The binder covers a patch of strands and loops on a DUF1905 domain-containing protein from Propionibacteriales, where a small nonpolar center is bordered by positively charged side chains. All structures and binding effects described here are predictions, with no measurements behind them.

Target sequence: MKFTAELLATGKNTAGFEVPEPVVEALGGGARPKVSVTVNGFTFRTSIARMGGRYLLGVSADRRAEAGVAAGDVLEIDVELDTAPRELDLLHTHRAR

The starting design is a 91-residue minibinder: SEEVIRILRDALRDAQGARSLEDILDAVQKAYYEARAAGAEPRVLRALWDVFQEVMDEYNRLEGRYVAESVARERQKAVDVVEELLRELSQ

In silico complex, binder last:
Amino acid sequence: MKFTAELLATGKNTAGFEVPEPVVEALGGGARPKVSVTVNGFTFRTSIARMGGRYLLGVSADRRAEAGVAAGDVLEIDVELDTAPRELDLLHTHRAR
Amino acid sequence: SEEVIRILRDALRDAQGARSLEDILDAVQKAYYEARAAGAEPRVLRALWDVFQEVMDEYNRLEGRYVAESVARERQKAVDVVEELLRELSQ
Repeated sequence: MKFTAELLATGKNTAGFEVPEPVVEALGGGARPKVSVTVNGFTFRTSIARMGGRYLLGVSADRRAEAGVAAGDVLEIDVELDTAPRELDLLHTHRAR
Repeated sequence: SEEVIRILRDALRDAQGARSLEDILDAVQKAYYEARAAGAEPRVLRALWDVFQEVMDEYNRLEGRYVAESVARERQKAVDVVEELLRELSQ
């Protein structure tokens, strides 16, 4: 699903997109939906949290650097529910690092 | 107000007992919504909002991994914020 939003400074060192409520409802991922997000050609995994009547899709500093985006940028966001297994835990149970 | 103080005392207990970033997020989120419903001052709501965003940022950075050092650090952030609010409201 796609929408356009400004990357907001949500706190001193935090940033995220406000997700339209209809988009959150269409995703259907529960209280803190786990999502796959594509911005500026870069795809990453994150989650959406409801706080203060808003739905915020957080973008960590590492992800902002990788995507080449900053607070104040207006971007097209492509978001999907992330139903894939979180394979990082499997790698940590083996000698792969 | 006494109701906001009670909400924050409950949040302090919940945050101190948190064993995961999700526990911390749940404690702060509950406190935020209850305090808002109780008519808490904007500064109380802003402090709870800010720490929620910081913990949420770490939660997202880890992509679901459990990291004990992160949980301990983020727990202390939430505890510090709630204790400061309780101290200010008890003046």

The binder's third helix lays Trp49, Phe52 and Met56 across the target's Ala49, Met51 and Leu56. Its second helix meets target Arg32, and the loop after the third helix reaches target Arg45 and Arg63. Each round makes one substitution in the template, the best design so far.

Round 1 makes Gln53Met in the third helix, and it outperforms the starting design in silico by a wide margin. Glutamine rests against target Thr10 and Thr14. Methionine keeps both contacts and also reaches target Met51 and Leu56, so its nonpolar chain probably extends the hydrophobic center of the interface. This design becomes the template.

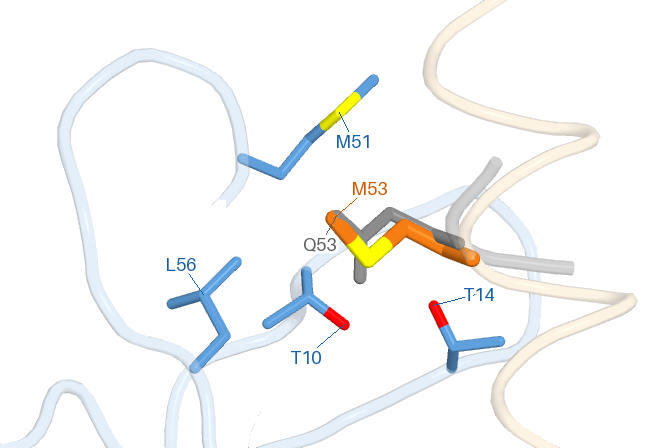
Gln53Met, with the old side chain in gray, the new one in orange, and target Thr10, Thr14, Met51 and Leu56 in blue. Here and below, any dashes link polar atoms that lie close in one sampled model; the text follows the consensus of the predictions, so the two can differ.

In round 2, Glu22Gln in the second helix underperforms the template in silico. Both side chains only graze target Arg32. Losing a negative charge near that arginine might matter, but such slight contacts do not explain the result.

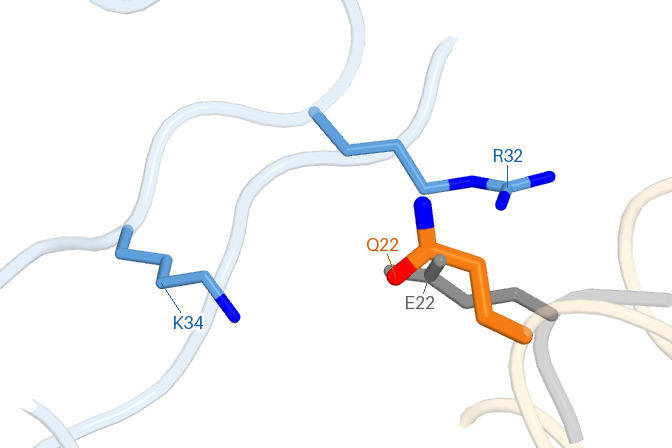
Glu22Gln beside target Arg32 and Lys34.

Round 3 tries Trp49Met in the third helix, which underperforms in silico. Tryptophan hydrogen-bonds to the backbone of target Thr10 and lies against target Met51 and Leu56, while methionine keeps only Met51. The indole seems useful for combining a broad nonpolar face with a hydrogen-bond donor.

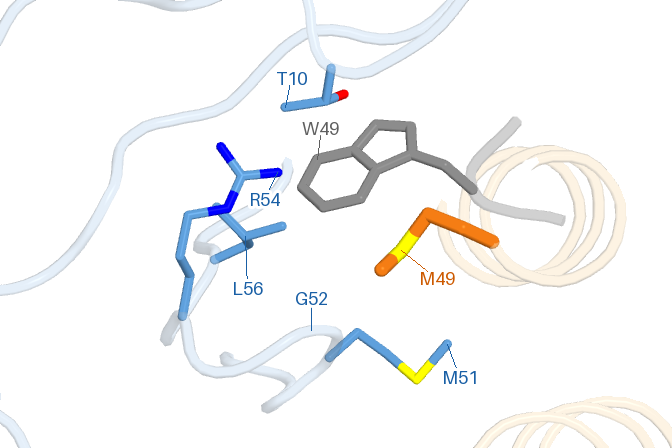
Trp49Met among target Thr10, Met51, Arg54 and Leu56.

Glu63Arg, in the loop after the third helix, underperforms in silico in round 4. The binder's glutamate sits against target Arg45 and forms a salt bridge with target Arg63. Arginine touches target Arg86, but gives up the bridge and brings a positive charge close to Arg45, where repulsion is likely.

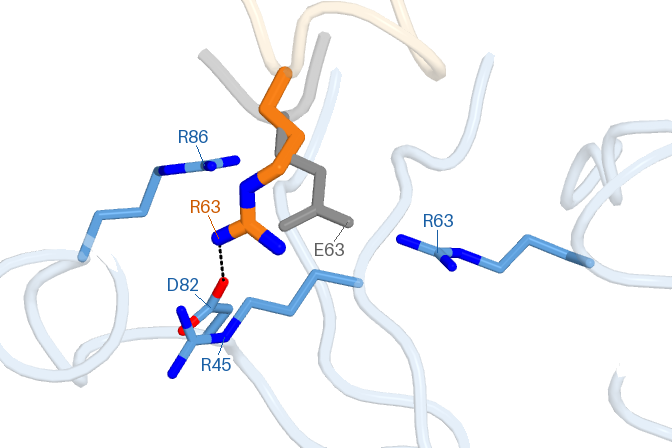
Glu63Arg with target Arg45, Arg63, Asp82 and Arg86.

Round 5 brings Tyr59Lys to the third helix, and the variant underperforms heavily in silico. Tyrosine's hydrogen bond to target Lys34 gives way to one between the new lysine and target Ser47. The Lys34 bond may be valuable in this template, and a lysine side chain cannot accept it.

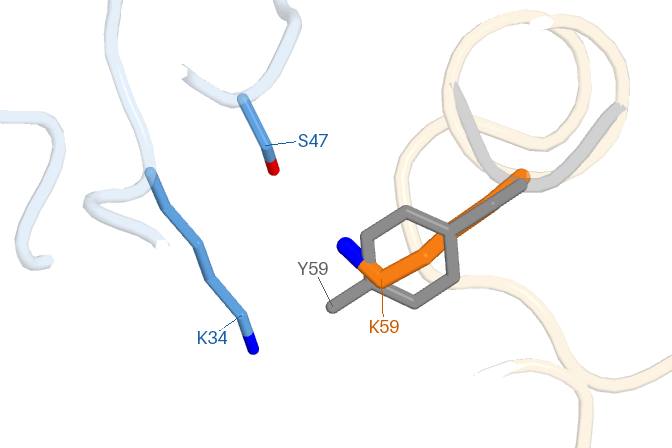
Tyr59Lys near target Lys34 and Ser47.

With Glu63Leu in the loop, round 6 underperforms the template by a large margin in silico. Leucine settles against target Lys34 and Thr46, leaving target Arg45 and the salt bridge to target Arg63 behind. Nonpolar contact appears to be a poor trade for charge pairing here.

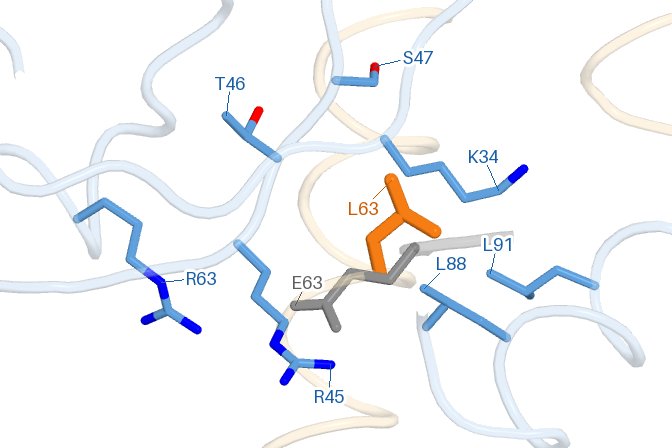
Glu63Leu amid target Lys34, Arg45, Thr46 and Arg63.

Round 7 tests Asp57Asn in the third helix, and it underperforms in silico. Aspartate touches target Thr14 and Ser60, while asparagine keeps only Thr14. The two are nearly the same size, so the cost may lie in the missing contact or in removing an acid from the binder's face toward a basic surface.

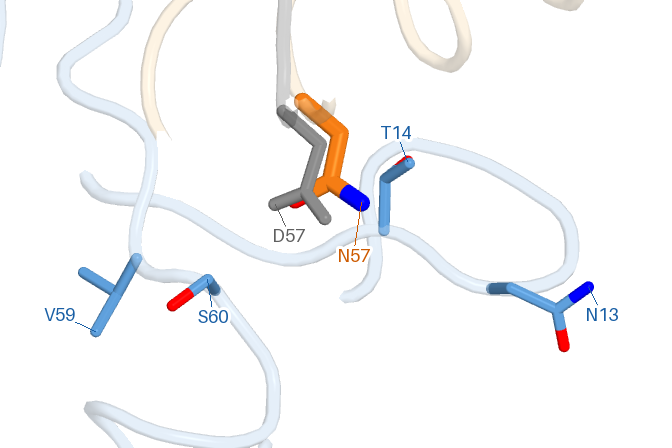
Asp57Asn alongside target Asn13, Thr14, Val59 and Ser60.

In round 8, Arg61His near the end of the third helix underperforms in silico. The arginine has no stable partner on the target, whereas histidine lies against target Arg95. That added contact offers no explanation for the decline.

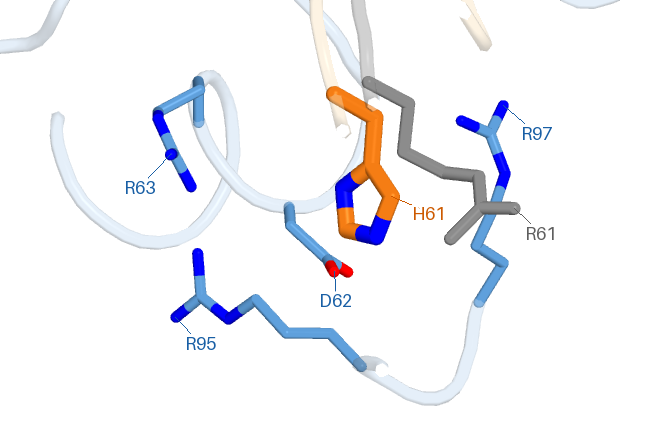
Arg61His with target Asp62, Arg63, Arg95 and Arg97.

Round 9 puts Glu63Lys in the loop, and the result strongly underperforms in silico. The variant cannot be placed reliably on the target, so its contacts are unknown. Reversing the charge presumably removes the salt bridge to target Arg63 and invites repulsion from target Arg45.

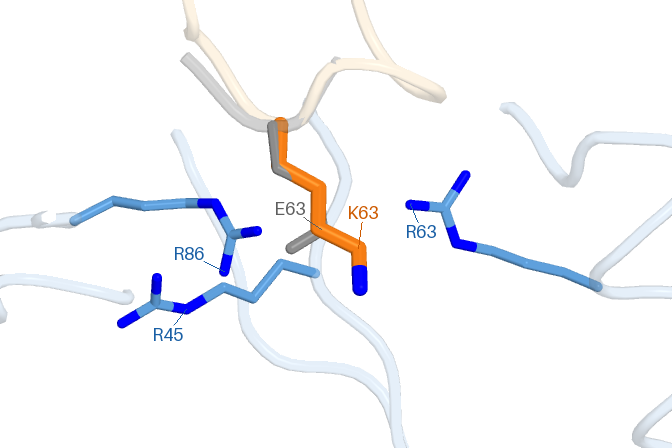
Glu63Lys, with the variant laid onto the template's pose, near target Arg45, Arg63 and Arg86.

The substitution in round 10 is Glu63Tyr, which underperforms markedly in silico. Tyrosine keeps contact with target Arg45, touches target Lys34 and hydrogen-bonds to target Asp82. These new contacts apparently cannot make up for the salt bridge to target Arg63, which suggests that the negative charge is what counts at this loop position.

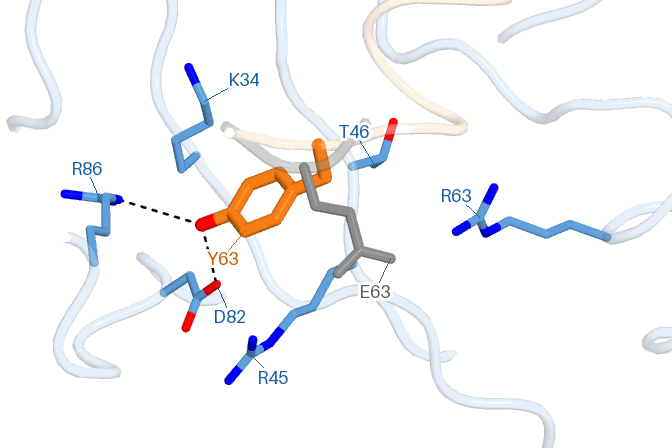
Glu63Tyr among target Lys34, Arg45, Arg63 and Asp82.

Round 11 turns to the middle of the third helix with Phe52Gln, and it underperforms severely in silico. Phenylalanine covers target Ala49 and Met51, while the glutamine variant yields no dependable bound arrangement. A polar amide is probably a poor match for this nonpolar spot.

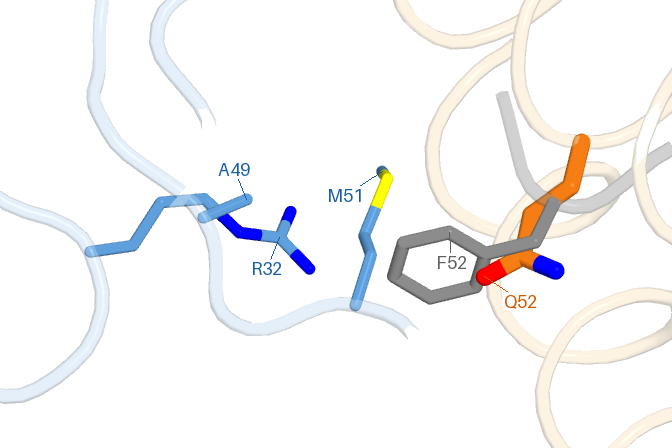
Phe52Gln with target Arg32, Ala49 and Met51.

Leu62Phe, at the end of the third helix, roughly matches the template in silico in round 12. Leucine makes no lasting target contact, and phenylalanine only brushes target His94. Elsewhere, binder Glu54 gains a hydrogen bond to target Asn13, while the losses include binder Gln29's bond to target Arg32. The position seems peripheral, and leucine stays.

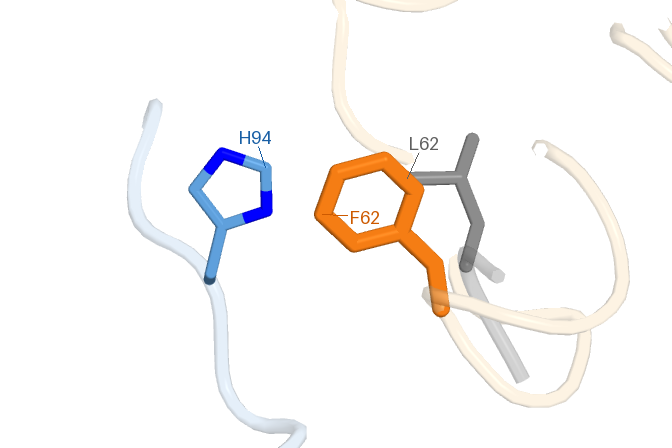
Leu62Phe next to target His94.

Round 13 makes Met56Phe in the third helix, and it far outperforms the template in silico. Methionine touches target Arg32 and Ala49. Phenylalanine leaves Arg32 and spreads over target Ser47, Ile48, Ala49 and Gly58. Small residues such as glycine and alanine leave a strand surface shallow and open, which likely suits a flat, rigid ring. Nearby, binder Tyr59 now leans on target Arg32, and binder Tyr32 regains contact with target Gly52. The new template carries both Met53 and Phe56.

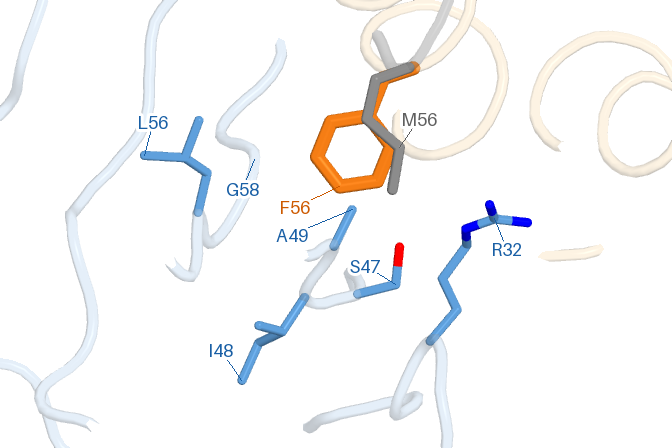
Met56Phe with target Arg32, Ser47, Ile48, Ala49 and Gly58.

In round 14, the loop substitution Arg65Asn performs on a par with the template in silico. Arginine only skims target Glu87, and asparagine has no consistent partner, so little seems to depend on this side chain. Binder Glu63 gains a salt bridge to target Arg45 while some nearby packing is lost, and the template is kept.

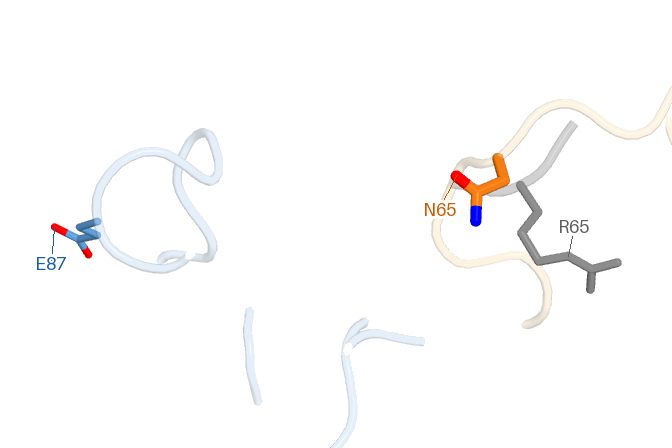
Arg65Asn near target Glu87.

Round 15 tries Arg61Lys in the third helix, which comes out about level in silico and is not adopted. In this template, the arginine's backbone hydrogen-bonds to target Arg63, whereas lysine touches target Ser60. Given the earlier result with histidine, a long, positively charged side chain may suit the position, though the two were tested in different templates.

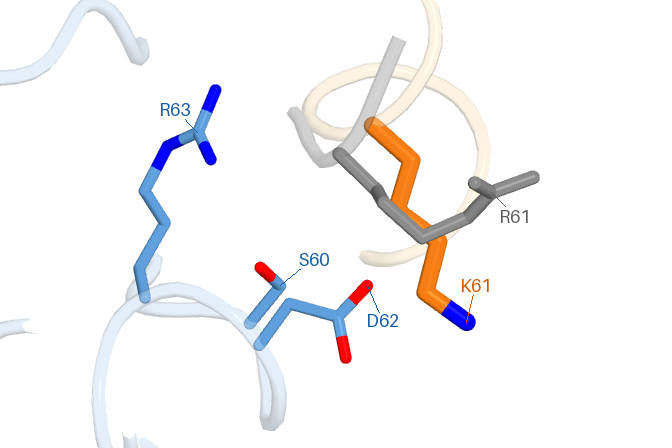
Arg61Lys beside target Ser60, Asp62 and Arg63.

Gly64Glu, in the loop, greatly underperforms in silico in round 16. Glycine makes a backbone-to-backbone hydrogen bond with target Leu88. Glutamate exchanges it for a hydrogen bond to target Ser60 and a salt bridge to target Arg63, while binder Met53, Asp57 and Asn60 each lose some packing. Glycine may allow a loop shape that keeps the helix well seated.

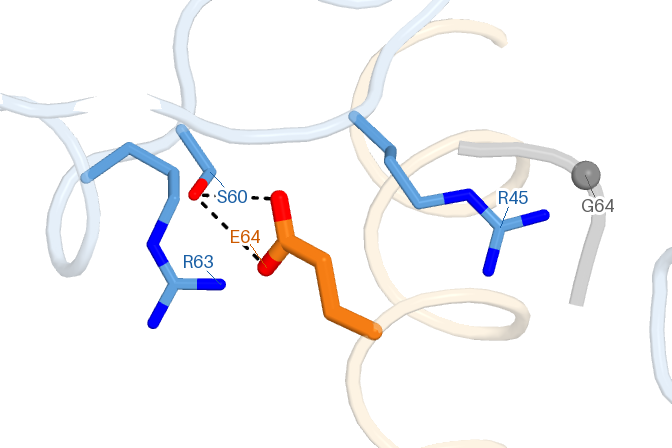
Gly64Glu, with the old binder laid onto the new pose, near target Arg45, Ser60 and Arg63.

Round 17 places Phe52Ile in the third helix, and it underperforms by a wide margin in silico. Isoleucine holds on to target Met51 but loses target Ala49. Neighboring contacts shift too, with binder Tyr32 leaving target Met51 and Gly52. Since glutamine also fared badly here, the ring's size and shape appear to matter as well as its nonpolar character.

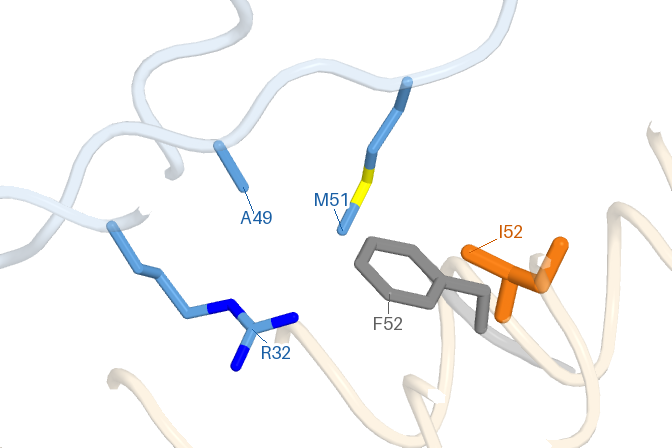
Phe52Ile alongside target Arg32, Ala49 and Met51.

Round 18 repeats Tyr59Lys, now with Phe56 present, and it about equals the template in silico. Lysine again hydrogen-bonds to target Ser47. This time, however, the tyrosine it replaces rests on target Arg32 and has no bond to target Lys34 to lose. That may be why the same substitution was so costly in round 5. Tyrosine is retained.

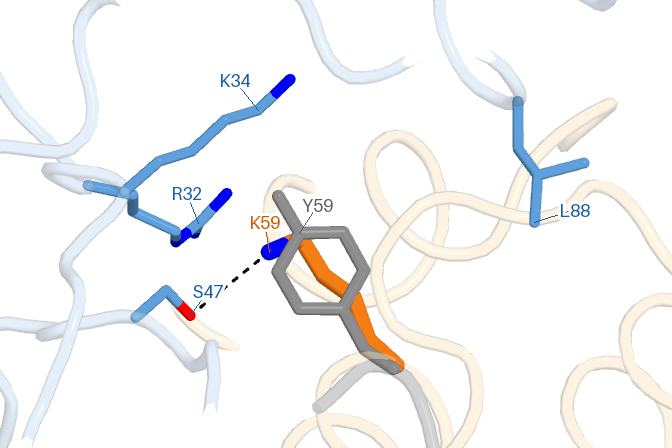
Tyr59Lys with target Arg32, Lys34, Ser47 and Leu88.

In round 19, Glu22Ser in the second helix leaves performance in silico essentially unchanged, and the template stands. Glutamate here forms a salt bridge with target Arg32, which serine hardly reaches. Binder Asp26 also pairs with that arginine and may make the bridge dispensable, although this leaves the earlier cost of glutamine unexplained.

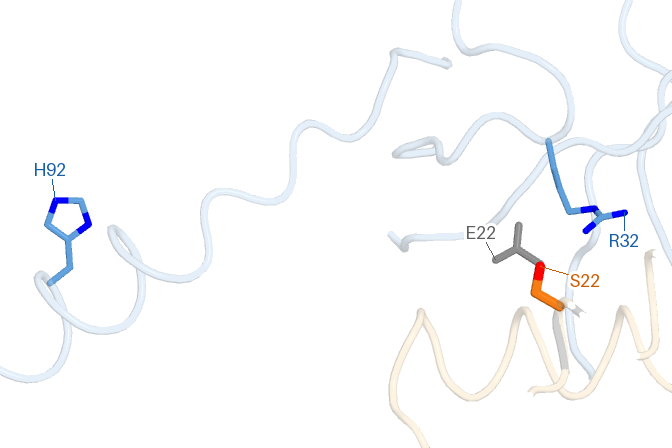
Glu22Ser near target Arg32 and His92.

The best design overall carries Gln53Met and Met56Phe. It far outperforms the starting design in silico, and its interface is predicted with confidence.

Final sequence: SEEVIRILRDALRDAQGARSLEDILDAVQKAYYEARAAGAEPRVLRALWDVFMEVFDEYNRLEGRYVAESVARERQKAVDVVEELLRELSQ

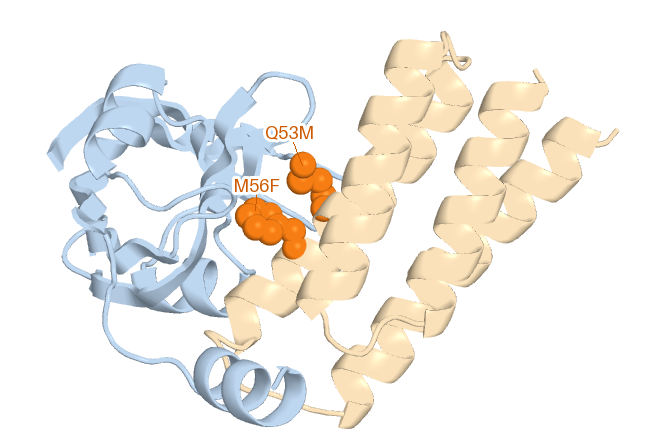
The whole final complex, with the target in pale blue, the binder in pale orange, and binder Met53 and Phe56 as orange spheres.

Against this target, the predictions favor a helix with large nonpolar side chains at binder positions 49, 52, 53 and 56. Trp49 combines packing with a hydrogen bond to the target's backbone, Phe52 covers target Ala49 and Met51, Met53 reaches target Met51 and Leu56, and Phe56 lies over the strands around target Ala49 and Gly58.

Around that center, they favor acidic residues on the binder: Glu63 paired with target Arg63, and aspartate over asparagine at 57. The binder's Asp26, Gln29 and Asn60 also make polar contacts in the model, but were never varied. Binder positions 62 and 65 tolerate the substitutions tried, while results at 22, 59 and 61 depend on the replacement or the template.

The predictions disfavor removing the binder's aromatic rings at 49 or 52, placing a neutral or positive residue at 63, and replacing Gly64 with glutamate, even though that acid finds a salt bridge of its own.